# Tuning a minibinder against a bacterial 2Fe-2S ferredoxin-type protein

The target is a bacterial 2Fe-2S ferredoxin-type domain-containing protein.

Target sequence: MPLISFKKNMPAIEVPAGTVLMTALLEAGLPVASSCDGDGVCAKCKIIIVDGKQNLSAENDTENFLREKNGLSSEVRISCQTRVQGDITIDATYW

Starting binder sequence: GEKEMMKILIKNFDIIYKKLKKDPKVRKRMFDEVKKQNIAKPFSEEELVDFVNDMKDKISFLLKKGLPISKRLANRAIRFIEVFKKVN

Backbone model:
């Protein structure tokens, strides 16, 4: 099972492969900023990928749109549009 | 069809955006009702105005790319328009 680890001192969580990153974090009790509740309208649910970028689903058209519109750097993924396929280490500005 | 619906949604969101920017009383009522009905979760009236513009931009993107609009997003857009008609 994929392991989600944190740059900050928080317990890692295990999730099934293919789990939506935003869903995994919310179910673990972590706050994820959002105005659209995962509809791919806002970019507030952005997550910094510290390690394991190759273990995430490829960017879809919605994420590319949001990246271009909001000027997001390459280290950032939109958690509501991203599935976890393997081990990652992450952080967020709003934790 | 779906393309015609998206054009109508975009037009309505442009109208809503312009009204919310110009009219603080309508903006306040819209903010309160959107939160009450749990249609979106803006932290402030300013974020509500931004979110209306984000909705317009998203639907415009879908239309330009020939991509479908999901039932969830379409229903959210319709609920926004209905609230605006109620509070305007």
């Amino acid at each position: 099972m994929p392991l989600i680890s944190f740059k900050k001192n928080m317990p890692a969580i295990e999730v099934p492969a293919g789990t939506v990153l935003m869903t995994a974090l919310l179910e673990a009790g972590l706050p994820v900023a959002s105005s659209c509740d995962g509809d791919g309208v806002c970019a507030k649910c952005k997550i910094i990928i510290v390690d394991g970028k190759q273990n995430l689903s490829a960017e879809n058209d919605t994420e590319n749109f949001l990246r271009e519109k909001n000027g997001l750097s390459s280290e950032v993924r939109i958690s509501c549009q991203t599935r976890v396929q393997g081990d990652i280490t992450i952080d967020a500005t709003y934790w | 069809g779906e393309k015609e619906m998206m054009k109508i949604l975009i037009k309505n969101f442009d109208i809503i955006y312009k009204k919310l920017k110009k009219d603080p009383k309508v903006r306040k009522r819209m903010f309160d009702e959107v939160k009450k009905q749990n249609i979106a979760k803006p932290f402030s009236e300013e974020e509500l105005v931004d979110f209306v513009n984000d909705m317009k931009d998203k639907i415009s993107f879908l239309l330009k790319k020939g991509l479908p609009i999901s039932k969830r997003l379409a229903n959210r857009a319709i609920r926004f328009i209905e609230v605006f008609k109620k509070v305007n």

All structures and binding outcomes here are computational predictions, and none has been measured.

## Trial 1: Met55 to Phe

For the Met55 to Phe variant, predicted affinity stays about level with the starting binder, which remains the current lead. Either side chain rests against target Val41 from helix 3, so an aromatic ring seems to add little.

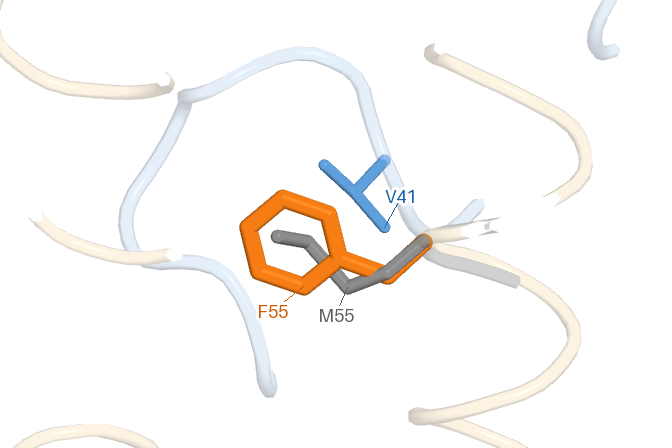
Met55 to Phe beside target Val41, with the old side chain gray, the new one orange and the target blue. Only one of the repeated predictions is pictured each time, with dashes for its possible hydrogen bonds; a bond that most other predictions lack is treated as absent in the text.

## Trial 2: Asn53 to Ser, Asp54 to Lys, Phe61 to Val

Grafting these helix 3 mutations onto the current lead greatly loosens its predicted grip, leaving no reliable model of the complex. In the lead, Asn53 only grazes target Lys69, Asp54 forms a salt bridge with it, and Phe61 lies against target Asp61 and Phe65. Charge repulsion and lost packing could both contribute.

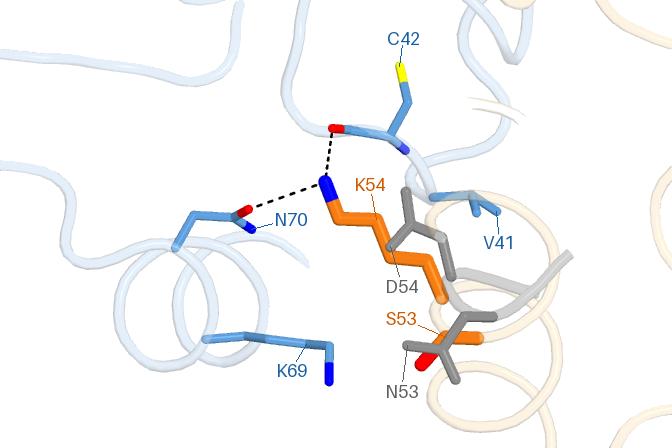
Asp54 to Lys and Asn53 to Ser near target Val41 and Lys69.

## Trial 3: Arg76 to Lys

Arg76 to Lys is predicted to benefit binding, and the variant becomes the current lead. Both residues reach from helix 4 to hydrogen-bond with the target's Cys36 backbone and pair with its Asp39. These unchanged contacts do not explain the gain.

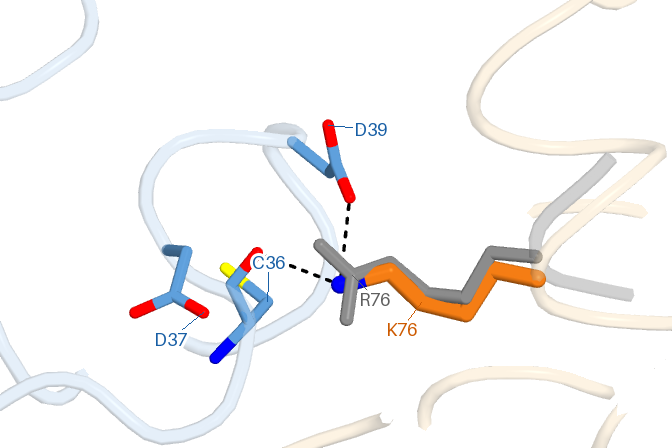
Arg76 to Lys beside target Cys36, Asp37 and Asp39.

## Trial 4: Phe43 to His, Asp57 to Ala, Arg72 to Tyr

For this variant, computed affinity falls far below the current lead's, and the binder cannot be placed with confidence. In the lead, Phe43 touches target Ala33, while Asp57 and Arg72 form salt bridges with target Lys69 and Asp39, respectively. Removing those complementary charges is a plausible cause.

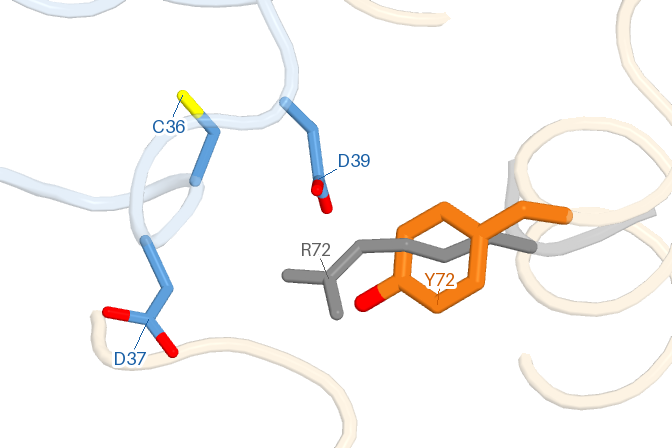
Arg72 to Tyr near target Cys36, Asp37 and Asp39.

## Trial 5: Phe43 to Lys, Phe51 to Leu, Lys58 to Gln

Adding these mutations leaves the current lead's predicted grip about unchanged, and they are not kept. Position 43 leaves target Ala33, and Leu51 keeps target Ser35 and Cys36 but loses Val41. Gln58 still meets target Val41 and Phe65, without lysine's hydrogen bonds. The lost contacts appear dispensable or compensated in this combination.

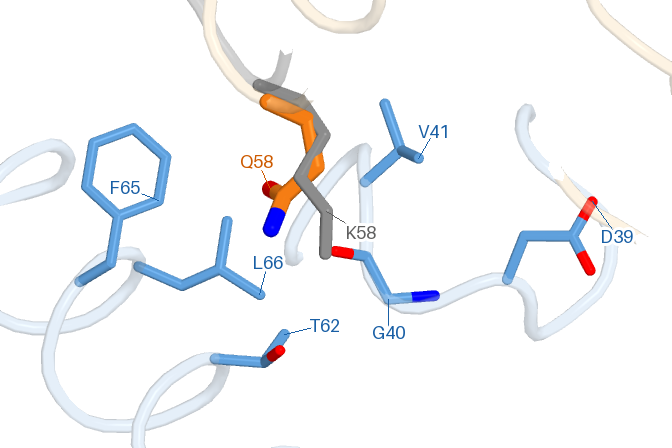
Lys58 to Gln among target Gly40, Val41, Thr62 and Phe65.

## Trial 6: Lys41 to Gly

Lys41 to Gly is expected to strengthen binding, and it joins Lys76 in the current lead. This loop position gives up a salt bridge with target Asp37 but keeps its backbone hydrogen bond to target Ser35. Binder Pro42 gains backbone hydrogen bonds to target Ser35 and Lys44, and binder Phe43 settles against that serine. Glycine's flexibility may let the loop fit more closely.

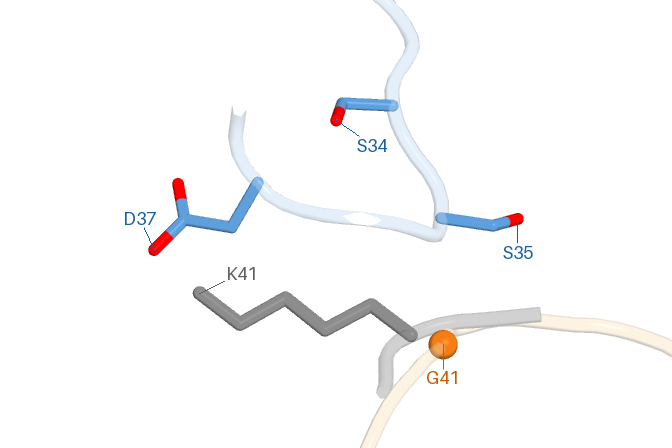
Lys41 to Gly beside target Ser34, Ser35 and Asp37.

## Trial 7: Phe51 to Leu, Asn53 to Asp, Lys58 to Met

Predicted affinity for this variant falls below the current lead's. Met58 lies against target Thr62, Phe65 and Leu66, but cannot donate lysine's hydrogen bonds to Thr62 and the backbone of target Asp39 and Gly40. Leu51 loses target Val41, Asp53 stays peripheral, and the binder loop's recent gains disappear. The cost cannot be assigned to one mutation.

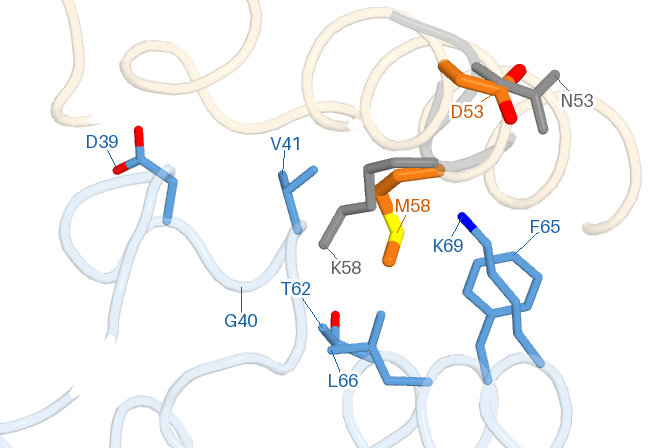
Lys58 to Met and Asn53 to Asp near target Thr62, Phe65, Leu66 and Lys69.

## Trial 8: Lys58 to Asn, Lys76 to Arg, Ile78 to Ala

Grafting this set onto the current lead sharply loosens its modelled grip. The shorter Asn58 keeps target Gly40 and Val41 but no longer reaches Asp39, Thr62 or Phe65. Arg76 undoes an earlier gain, while position 78 makes no lasting target contact either way. Extra packing by binder Phe51 and Phe61 apparently fails to compensate.

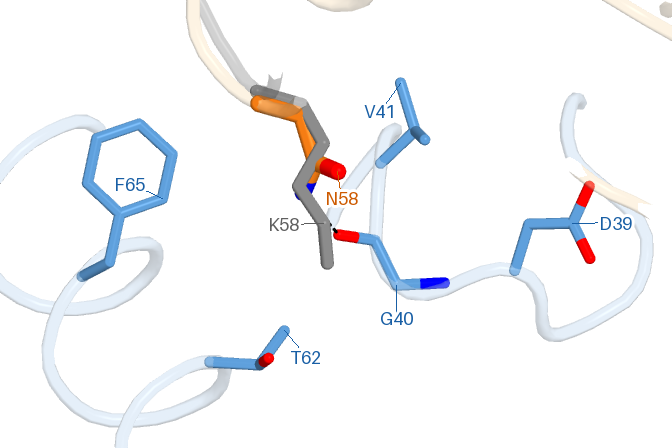
Lys58 to Asn among target Asp39, Gly40, Val41, Thr62 and Phe65.

## Trial 9: Phe43 to Lys

Phe43 to Lys alone is predicted to be detrimental to the current lead's binding. It trades packing against target Ser35 for a hydrogen bond to the target's Ser34 backbone. Binder Gly41 and Pro42 lose their backbone hydrogen bonds to the target, suggesting that the ring helps seat the loop in this setting.

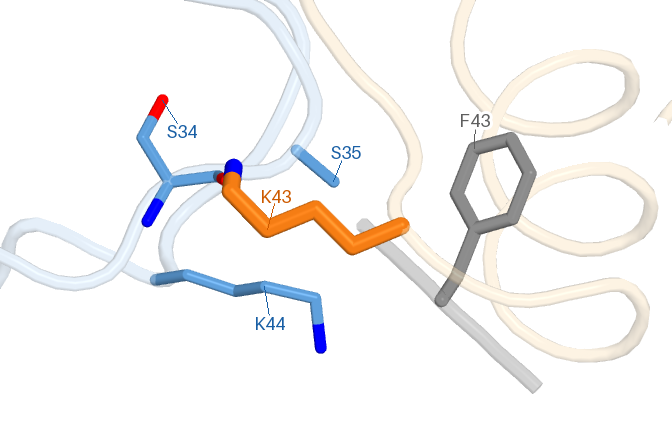
Phe43 to Lys near target Ser34, Ser35 and Lys44.

## Trial 10: Gly41 to Lys, Phe43 to Lys, Lys58 to Met

With these mutations, computed affinity drops far below the current lead's. Lys41 recovers its salt bridge with target Asp37, but Lys43 disengages, and the hydrogen bonds from binder positions 42 and 58 vanish. Disturbing the loop and helix 3 together may explain the size of the loss.

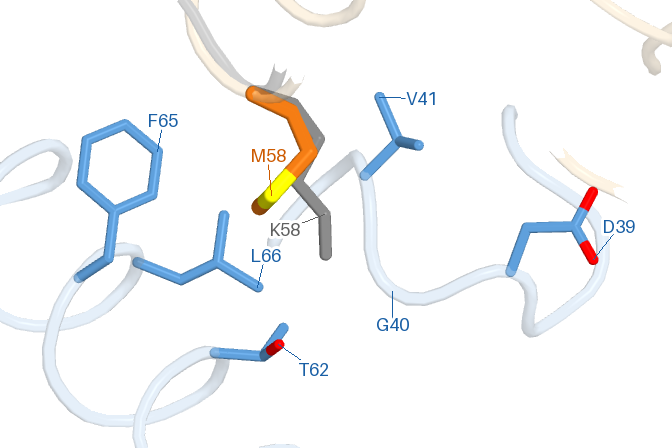
Lys58 to Met near target Asp39, Gly40, Phe65 and Leu66.

## Trial 11: Arg29 to Leu

Introducing Arg29 to Leu leaves the predicted grip much the same, so the current lead stands. Neither residue at this helix 2 position engages the target consistently.

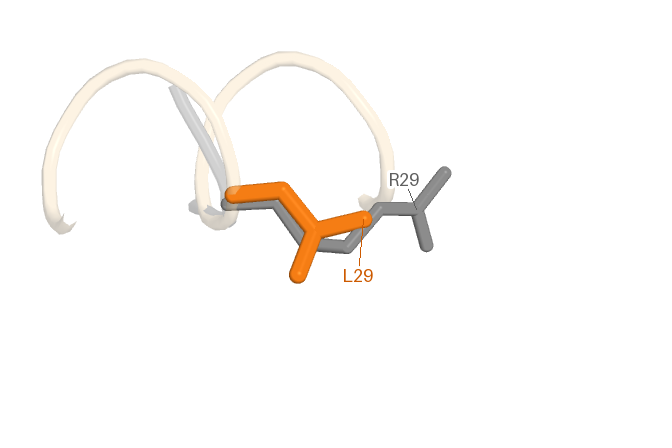
Arg29 to Leu, with no target residue close enough to show.

## Trial 12: Gly41 to Asn, Phe51 to Leu, Lys58 to Asn

This combination is expected to be highly detrimental to binding relative to the current lead. Asn41 preserves the backbone bond to target Ser35, yet binder Pro42 loses its hydrogen bonds and Phe43 its packing on that serine. Leu51 withdraws from target Val41, and Asn58 retains only packing against that valine. Again, the damage may be shared between loop and helix.

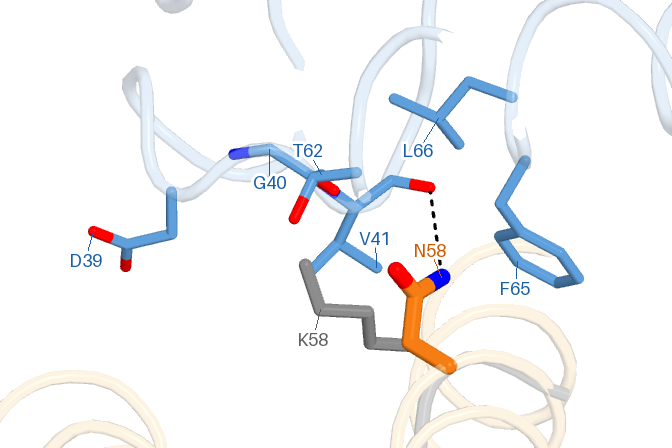
Lys58 to Asn near target Gly40, Val41 and Phe65.

## Trial 13: Asp50 to Glu

For the Asp50 to Glu variant, predicted affinity stays roughly level, and the current lead is retained. The longer acid on helix 3, like the shorter one, finds no stable partner on the target.

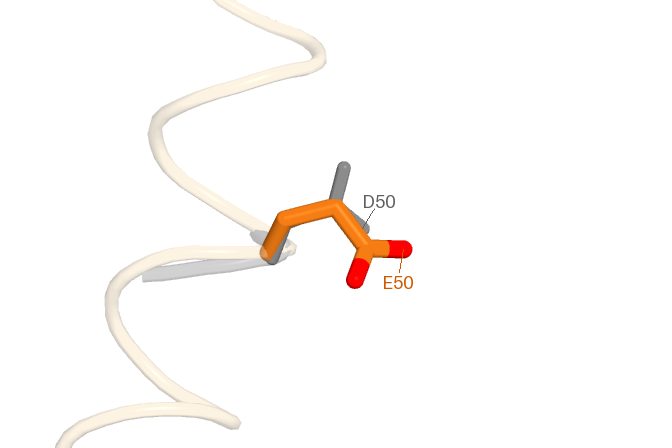
Asp50 to Glu, with no target residue near enough to draw.

## Trial 14: Gly41 to Lys, Phe51 to Leu, Arg79 to Lys

Grafting these mutations onto the current lead loosens its computed grip. Lys41 touches target Asp37 without a salt bridge, Leu51 loses target Val41, and position 79 remains unengaged. The binder's Pro42 and Phe43 contacts that arrived with glycine disappear, consistent with a less well seated loop.

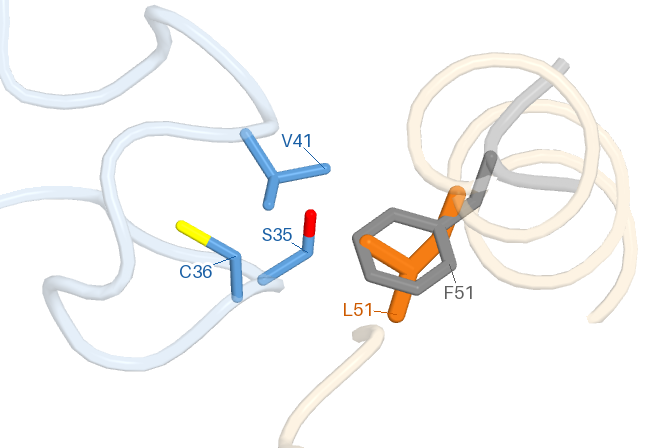
Phe51 to Leu beside target Ser35, Cys36 and Val41.

## Trial 15: Phe43 to Lys, Asp57 to Ile, Lys58 to Trp

Together, these mutations are predicted to harm the current lead's binding severely, and no trustworthy bound arrangement emerges. Isoleucine cannot reproduce Asp57's salt bridge to target Lys69, and bulky tryptophan may fit poorly where Lys58 reaches the target backbone. The ring that meets target Ser35 is also gone.

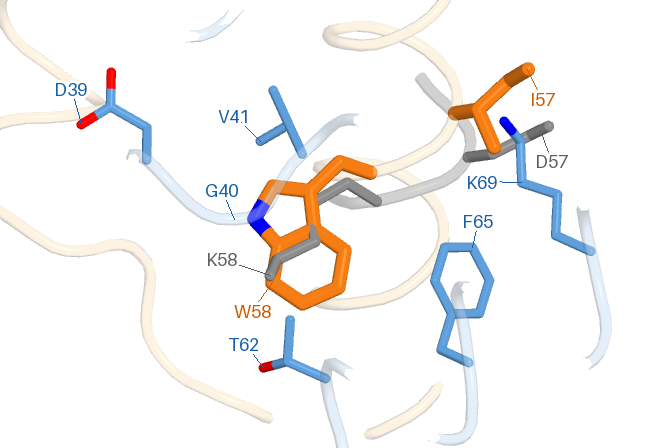
Lys58 to Trp and Asp57 to Ile near target Gly40, Val41, Phe65 and Lys69.

## Trial 16: Glu47 to Tyr

For the Glu47 to Tyr variant, modelled affinity falls relative to the current lead. On helix 3, tyrosine leans against target Lys44 where glutamate forms a salt bridge, and binder Pro42, Phe43 and Arg72 also lose contacts. This target lysine seems to prefer an acidic partner.

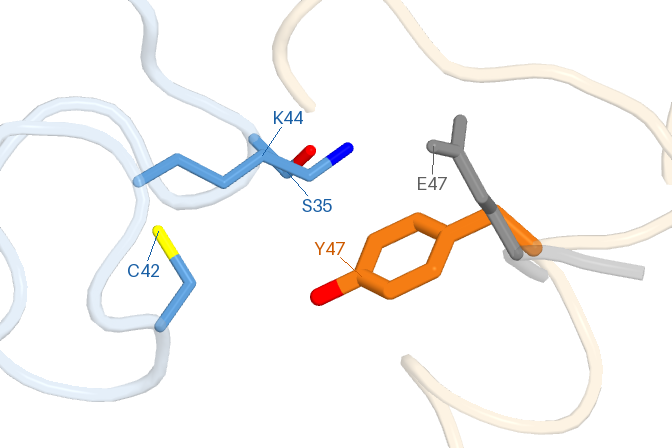
Glu47 to Tyr near target Ser35, Cys42 and Lys44.

## Trial 17: Asp32 to Glu

Adding Asp32 to Glu leaves the predicted grip essentially unchanged, and the current lead stays. This helix 2 position keeps its charge and has no persistent target contact before or after.

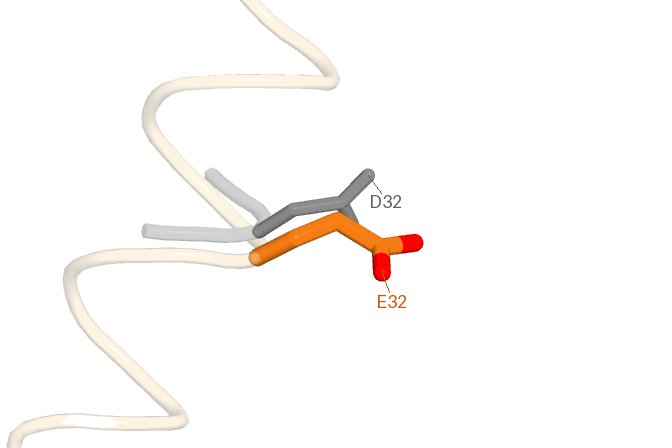
Asp32 to Glu, with no target residue within drawing range.

## Trial 18: Phe43 to Lys, Asp50 to Glu, Phe51 to Leu

This set is expected to benefit binding, and all three mutations enter the current lead. Glu50 takes over the salt bridge to target Lys44 from binder Glu47, which now packs against that lysine. Leu51 keeps target Ser35 and Cys36 but releases Val41, Lys43 merely brushes target Ser34, and binder Pro42 loses its hydrogen bonds.

Alone, Lys43 is unfavorable and Glu50 neutral, while Leu51 is never tested by itself. The gain may therefore depend on the combination bringing Glu50 within reach of its partner.

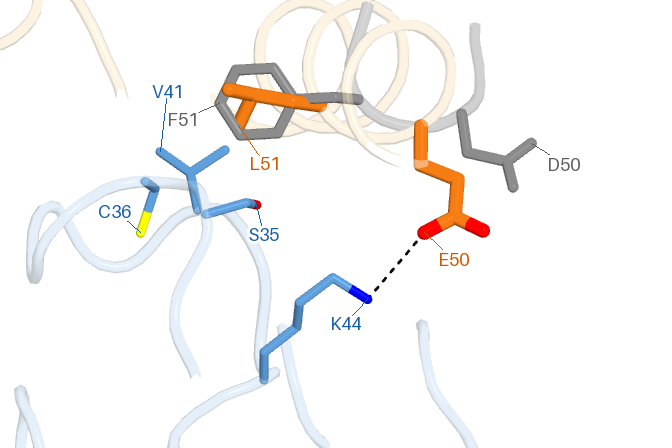
Phe51 to Leu and Asp50 to Glu near target Ser35, Cys36, Val41 and Lys44.

## Trial 19: Phe61 to Val

For the Phe61 to Val variant, predicted affinity falls steeply, so the current lead stands. Valine still touches target Phe65 but loses target Asp61, and binder Lys58 loses its hydrogen bond to the target's Asp39 backbone. The large ring probably fills space that valine cannot, which may also contribute to the result of trial 2.

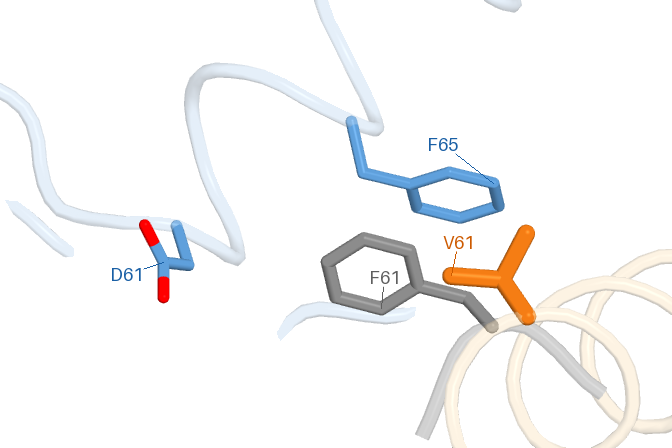
Binder Phe61 to Val beside target Asp61 and Phe65.

## What the predictions favor

The best design comes from trial 18 and is predicted to bind far better than the start. It carries Lys41 to Gly, Phe43 to Lys, Asp50 to Glu, Phe51 to Leu and Arg76 to Lys.

Final binder sequence: GEKEMMKILIKNFDIIYKKLKKDPKVRKRMFDEVKKQNIAGPKSEEELVELVNDMKDKISFLLKKGLPISKRLANKAIRFIEVFKKVN

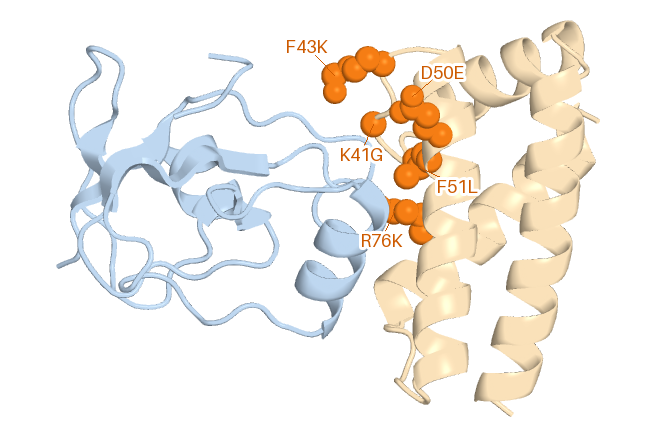
The final complex, with the target pale blue, the binder pale orange and side chains that differ from the start as orange spheres.

The predictions favor a hydrophobic face on binder helix 3: Leu51 against target Ser35 and Cys36, Met55 or Phe55 against target Val41, and a large ring at position 61 against target Asp61 and Phe65. Binder position 58 appears to suit a long polar side chain, with lysine reaching the target backbone and glutamine tolerated in one combination.

Complementary charges surround that face. An acid at binder position 47 or 50 meets target Lys44, and binder Asp54 and Asp57 meet target Lys69. Binder Arg72 and Lys76 engage target Asp39, with lysine preferred over arginine at 76. In the binder loop, glycine is favored at 41, where the backbone bonds to target Ser35.

The predictions argue against shrinking binder Phe61, removing or reversing the paired charges, or introducing Lys43 alone. Methionine, asparagine and tryptophan at binder position 58 also warrant caution, although each appears only alongside other mutations.